Researcher: The target is a GAF domain-containing protein from Haloarcula sp. Atlit-120R.

Its sequence is: MMTSSTEFAPDDIETVEDALALLNAALDTPIAMASHIEDEEYTLIGIDDHLDTGLDVGAEFETSETFCHCVYEGPKRAEMIPDIGADERVAGLPAHENLGLEAYIGVPLYRDDEFYGTLVVSDTAPREFTDEEIQHAKTVAKLIQSVL

The starting minibinder is: PPSLIRIILALLKAAVDDDNIEFFIEAAEEAADSPDFPESFGGNDPDIIEALRKALKIAKRLKKKRK

Structure prediction before any mutation:
């Protein structure tokens, strides 16, 4: 049996990353990511990175150590965190301390009507994303879902 | 400028929602091939040109997956 497409990986990572690039450009944000989450296994499936973080597709983390634990463990709805350093749920996590990420939108991604993972966009300064900007992230999430 | 990129994104989403991806592709290709394309979209802003081309690539891939 061939498993060259991993069970959770999208068939077209390039489309995922092009959609993330559109989101970064639309919001003027320096980094956007898409991930698969299963329990404590958080795996990057796409990234548009203008911060030189060194993160690549296939990188794995514990879900509880990512900002996305707020989406995964909660009601599975979009989260906006305007000031990471001021939010006790996420302050001090590796992306805050090591990458300097200070603002966050996380949007759940679904495949076949089941939770798949998250789309993320972040900034390096505190930022109150508007409802319109959050809606643009949700729009990109729908585009990405179409290739999961 | 982010506002024009947001319009491109909204048009792509609307085309996907209404199953009009082929129309979006035709219009985007005509806009991208126009001699006046940079001026029609706010001059020579490379960010707008790149966003349109990425949206076009996404639309073409989505068309293939849906057909």
């Amino acid at each position: 049996m061939m498993t060259s497409s991993t069970e959770f990986a999208p068939d077209d990572i390039e489309t995922v990353e092009d959609a993330l690039a559109l989101l970064n450009a639309a919001l003027d944000t320096p980094i956007a990511m898409a991930s698969h989450i299963e329990d404590e296994e958080y795996t990057l499936i796409g990234i548009d990175d203008h911060l030189d973080t060194g993160l690549d597709v296939g990188a794995e983390f514990e879900t509880s150590e990512t900002f996305c634990h707020c989406v995964y463990e909660g009601p599975k709805r979009a989260e906006m965190i305007p000031d990471i350093g001021a939010d006790e749920r996420v302050a001090g996590l590796p992306a805050h301390e090591n990458l300097g990420l200070e603002a966050y939108i996380g949007v759940p991604l679904y495949r076949d009507d089941e939770f798949y993972g998250t789309l993320v966009v972040s900034d390096t300064a505190p930022r109150e994303f508007t409802d319109e900007e959050i809606q643009h992230a949700k729009t990109v999430a729908k585009l990405i879902q179409s290739v999961l | 400028p982010p506002s024009l990129i947001r319009i491109i994104l909204a048009l792509l989403k609307a085309a996907v929602d209404d199953d009009n991806i082929e129309f979006f592709i035709e219009a985007a290709e005509e806009a991208a091939d126009s001699p006046d394309f940079p001026e029609s979209f706010g001059g020579n802003d490379p960010d707008i040109i790149e966003a349109l081309r990425k949206a076009l690539k996404i639309a073409k891939r989505l068309k293939k997956k849906r057909k």

Where do they meet?

Modeller: On a largely helical target surface, where nonpolar residues such as Leu22, Val140 and Leu143 lie among acidic ones, including Asp11, Asp12, Asp18 and Glu133. The binder uses its first and fourth helices. Every structure and change in binding here is predicted rather than measured. Each step makes replacements in the parent sequence, meaning the best binder so far.

Researcher: Suppose Ile58→Val and Arg61→Tyr are present in helix 4. Is this a poorer binder?

Modeller: Yes, far poorer in the prediction. Binder Ile58 rests against target Thr15, Asp18 and Ala19, and Arg61 forms a salt bridge with target Asp12. The variant has no reliable placement, perhaps because valine fills less space and tyrosine lacks the charge.

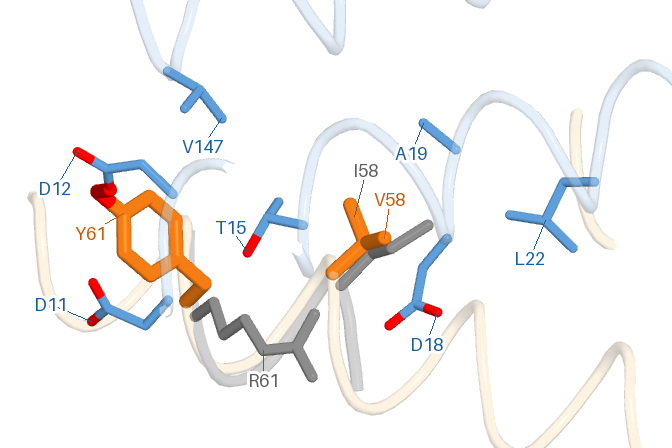
Ile58→Val and Arg61→Tyr near target Asp12, Thr15 and Asp18, with old side chains gray, new ones orange and target residues blue. Here and below, any dashes link polar atoms that lie close in one sampled model; the discussion ignores those that don't recur across predictions.

Researcher: Do Pro2→Val and Ile58→Tyr leave binding unchanged?

Modeller: No, predicted binding falls sharply, and the pose is uncertain. Binder Pro2, in helix 1, only grazes the target. Tyrosine may be too bulky for Ile58's place, though either replacement could be responsible.

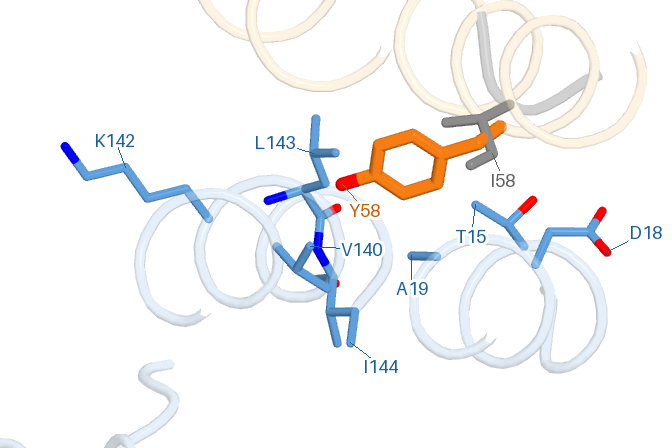
Ile58→Tyr, overlaid on the parent's pose, near target Thr15, Asp18 and Ala19.

Researcher: Would the variant with Arg6→Phe and Arg61→Lys bind more weakly or more strongly?

Modeller: More weakly, the prediction says. In helix 1, Arg6 forms a hydrogen bond with the target's Ala26 backbone and a salt bridge with its Glu133. Phenylalanine can make neither, keeping only the contact with target His136. Meanwhile, binder Lys61 pairs with target Asp11 instead of Asp12.

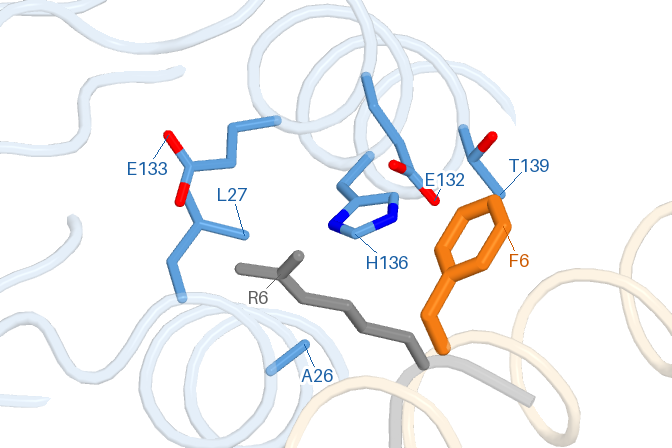
Arg6→Phe near target Ala26, Glu133 and His136.

Researcher: Do Arg6→Val and Leu12→Phe bring about stronger binding?

Modeller: No, modelled binding weakens greatly, with no dependable pose. Valine cannot supply Arg6's polar contacts, and phenylalanine may crowd the spot where Leu12, also in helix 1, meets target Leu143.

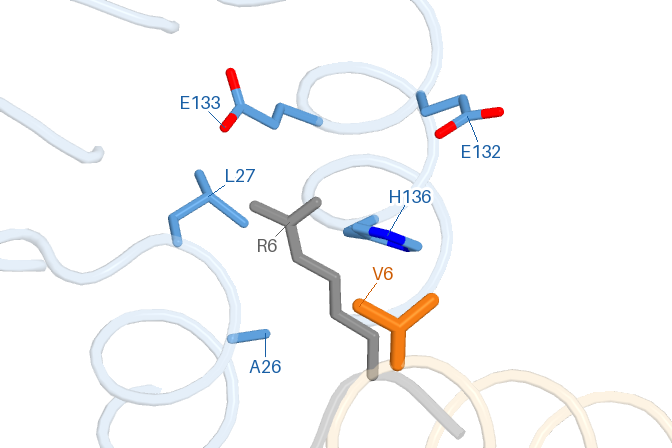
Arg6→Val near target Ala26, Glu133 and His136.

Researcher: Suppose the binder carries Leu12→Lys and Arg61→Glu. Does it become poorer?

Modeller: Yes, it is predicted to be much poorer, and its placement is unclear. A charge beside target Leu143 and an acid facing target Asp12 are both plausible liabilities.

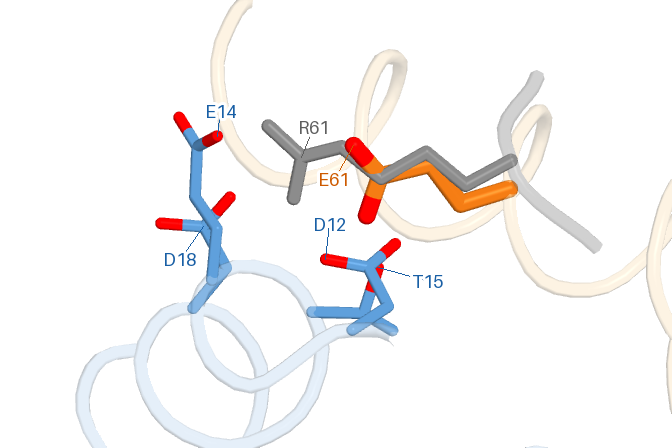
Arg61→Glu, overlaid on the parent's pose, near target Asp12 and Thr15.

Researcher: Is binding unchanged by Lys57→Pro and Lys65→Asn?

Modeller: No, computed binding drops steeply, leaving no trustworthy pose. Binder Lys57 brushes target Glu14 and Asp18, while Lys65 pairs with target Asp11 and touches Val147. Proline may disrupt helix 4, and asparagine cannot keep the salt bridge.

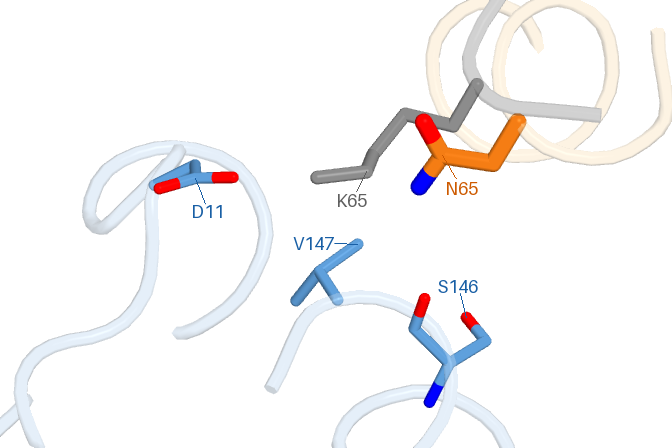
Lys65→Asn, overlaid on the parent's pose, near target Asp11 and Val147.

Researcher: Would Leu12→Phe with Ile58→Met bind more weakly than the parent sequence, or more strongly?

Modeller: Far more weakly, by prediction. Both positions stay nonpolar, so shape may matter against target Leu143 and Ala19, but without a reliable pose that is only an inference.

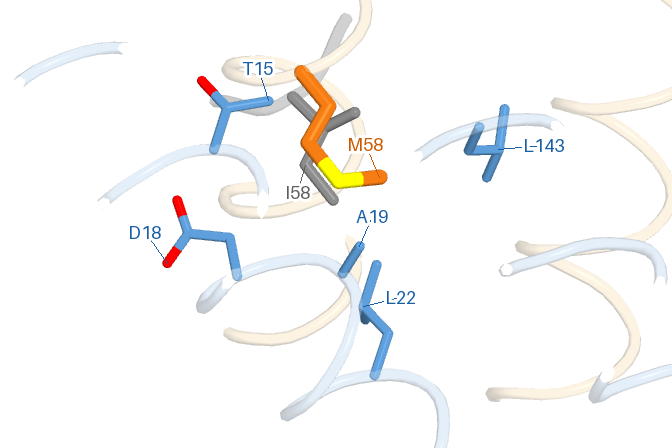
Ile58→Met near target Thr15, Asp18 and Ala19.

Researcher: Do Leu9→Arg and Lys65→Tyr strengthen binding?

Modeller: No, it is expected to weaken greatly, and no clear arrangement emerges. Leu9, in helix 1, lies against target Val140, where a charge probably fits badly. Tyrosine also removes the charge that pairs with target Asp11.

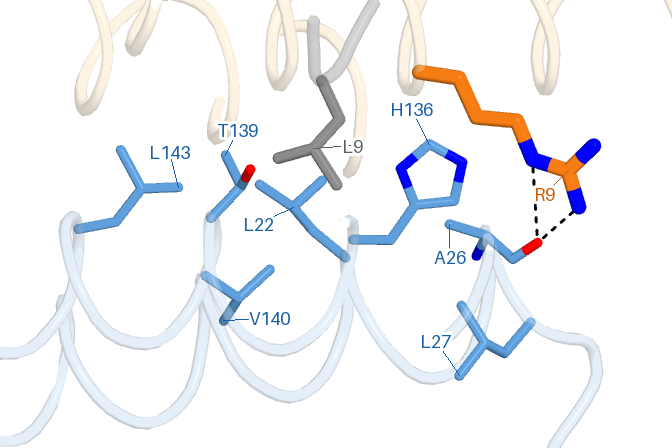
Leu9→Arg near target Leu22, Val140 and Leu143.

Researcher: Suppose Ala55→Val and Arg61→Val are present. Is the binder poorer?

Modeller: Yes, far poorer as modelled, with an uncertain pose. Ala55, in helix 4, just reaches target Leu22 and may lack room to grow. Val61 cannot form a salt bridge to target Asp12, and valine generally suits helices less well.

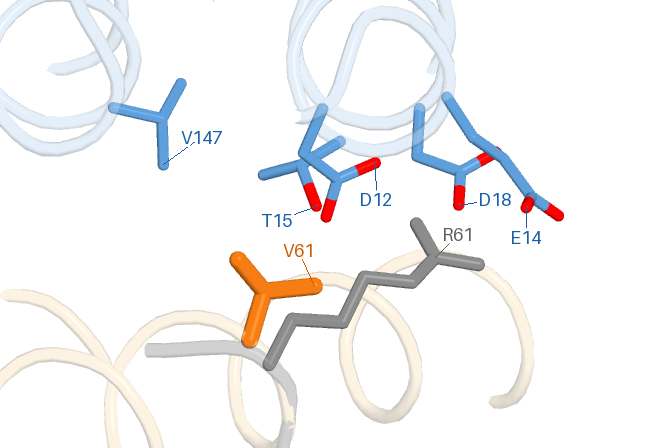
Arg61→Val, overlaid on the parent's pose, near target Asp12 and Thr15.

Researcher: Do Leu62→Met and Lys65→Phe leave binding as it is?

Modeller: No, predicted binding goes down. In helix 4, Met62 settles against target Leu143, which Leu62 only skims. Phe65 still touches target Val147 but loses the salt bridge to Asp11, which may outweigh the added packing.

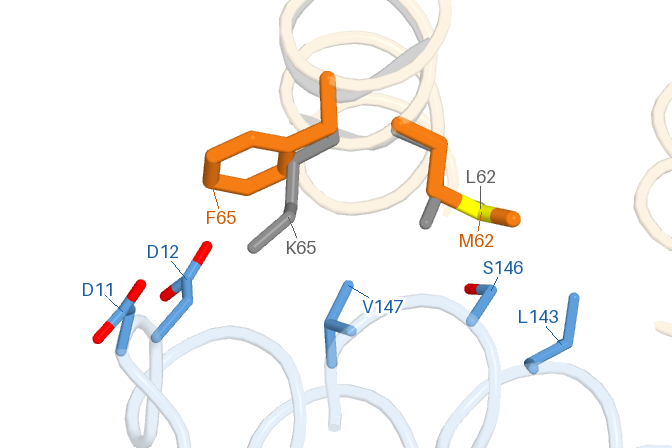
Leu62→Met and Lys65→Phe near target Asp11, Leu143 and Val147.

Researcher: Would Lys13→Asn with Lys54→Tyr be weaker or stronger?

Modeller: Much weaker, according to the prediction. Asn13, in helix 1, keeps lysine's contact with target Thr139. Tyr54, in helix 4, lies against target Asp18, Ala21 and Leu22 but loses the Asp18 salt bridge, a possible cause. Elsewhere, binder Leu9 gains target Leu22, and Lys65 shifts its packing from target Val147 to Asp12.

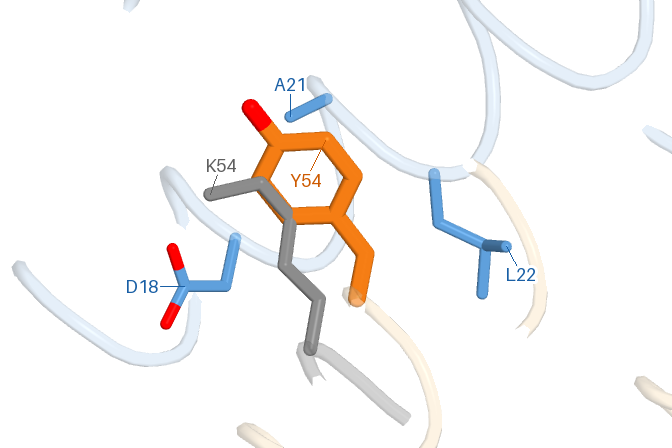
Lys54→Tyr near target Asp18, Ala21 and Leu22.

Researcher: Does stronger binding result from Pro2→Ala and Leu62→Arg?

Modeller: No, computed binding is far weaker, with no convincing pose. Both original residues hardly reach the target, so their contacts do not explain this. Arginine might be unwelcome near target Leu143 and Val147.

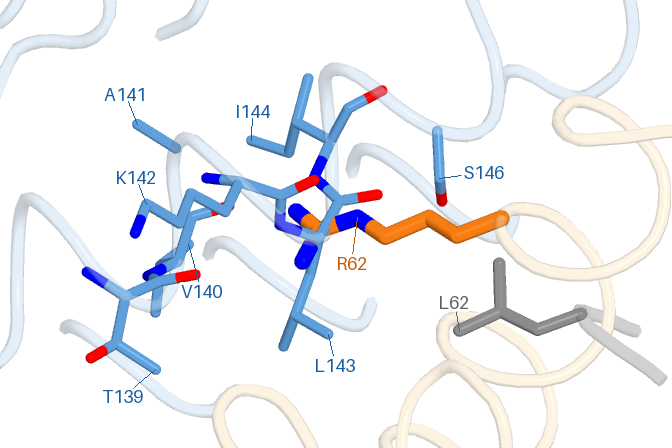
Leu62→Arg, overlaid on the parent's pose, near target Leu143 and Ser146.

Researcher: Suppose it has Leu9→Lys and Lys13→Leu. Does it bind more poorly?

Modeller: Yes, far more poorly in the model, and the placement is unreliable. The swap preserves net charge but moves lysine from beside target Thr139 to the position facing nonpolar Val140, suggesting that where a charge sits matters.

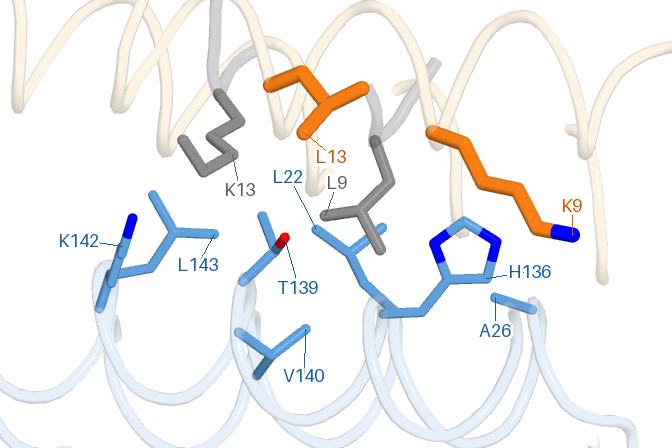
Leu9→Lys and Lys13→Leu near target Thr139 and Val140.

Researcher: Does binding stay the same with Arg61→Met and Lys65→Gln?

Modeller: No, it is predicted to fall a long way, with no settled pose. Both new residues suit helices, so losing the salt bridges to target Asp12 and Asp11 seems the likelier explanation.

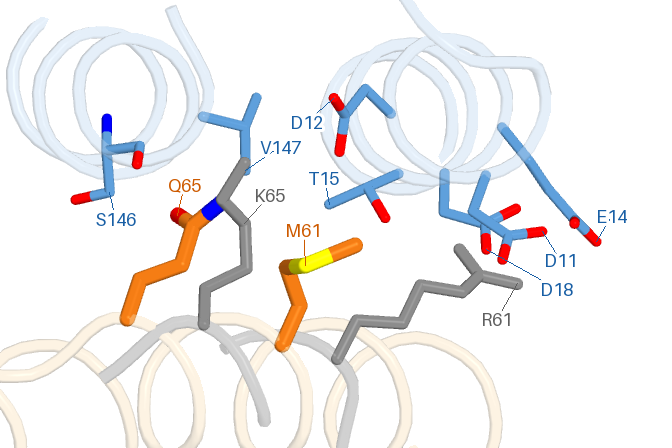
Arg61→Met and Lys65→Gln near target Asp11, Asp12 and Val147.

Researcher: Would Pro46→Arg with Lys57→Arg bind more weakly or more strongly?

Modeller: More strongly, by prediction, and this becomes the parent sequence. Binder Arg57 forms salt bridges with target Glu14 and Asp18, which lysine scarcely reaches, plausibly because arginine's broad charged group can span both. Position 46, in helix 4, has no lasting target contact before or after, though an indirect contribution is possible. Binder Arg6 and Lys65 also gain salt bridges to target Glu132 and Asp12 respectively, and Leu62 now rests on target Ser146.

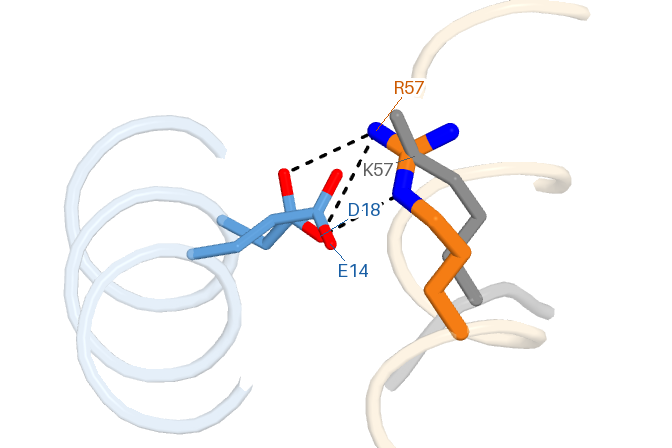
Lys57→Arg near target Glu14 and Asp18.

Researcher: Do Lys54→Arg and Leu62→Ile bring about stronger binding than that new parent sequence?

Modeller: Yes, stronger binding is predicted, and both are kept. In that parent, Lys54 touches target Asp18, Ala21 and Leu22 but lacks its earlier salt bridge. Arg54 keeps the packing and restores the bridge to Asp18, while Ile62 retains the contact with target Ser146. The bridge may explain the gain, but neither replacement appears alone.

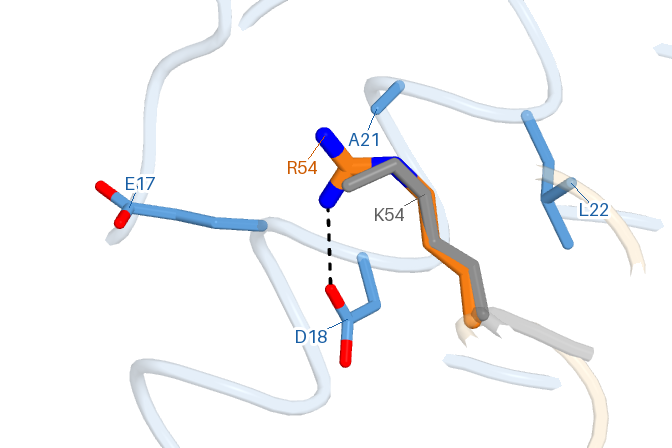
Lys54→Arg near target Asp18, Ala21 and Leu22.

Researcher: Which design is best overall?

Modeller: The one carrying Pro46→Arg, Lys54→Arg, Lys57→Arg and Leu62→Ile. Its interface is confidently modelled, and it is predicted to bind far better than the starting design.

Its sequence is: PPSLIRIILALLKAAVDDDNIEFFIEAAEEAADSPDFPESFGGNDRDIIEALRRALRIAKRIKKKRK

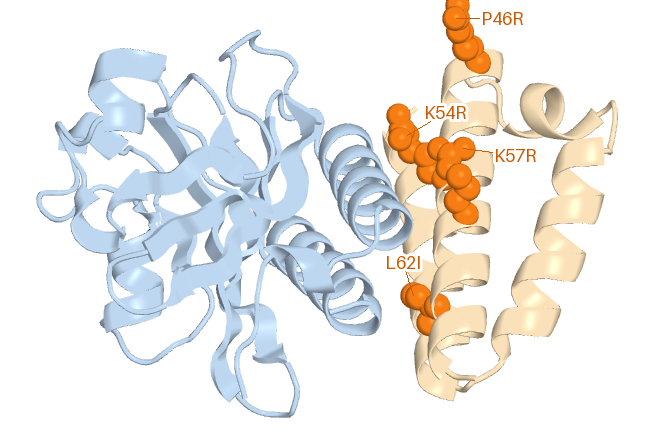
The final complex, with the target pale blue, the binder pale orange and side chains that differ from the start as orange spheres.

Researcher: What does this target want from a binder?

Modeller: The predictions favor aliphatic packing bordered by positive charges. Binder Ile5 covers target Ala25 and Ala26, Leu9 meets target Leu22 and Val140, Leu12 meets target Leu143, and Ile58 lies on target Thr15, Asp18 and Ala19. Along helix 4, they favor arginine at 54, 57 and 61 and lysine at 65, facing the target's acidic stretch from Asp11 to Asp18. In helix 1, Arg6 engages the target's Glu132, Glu133 and Ala26 backbone.

They disfavor removing those positive charges, putting charge at binder positions 9, 12 or 62, reshaping Leu12 or Ile58, and placing proline in the middle of helix 4. Because the replacements come in pairs, each preference for a single position remains an inference.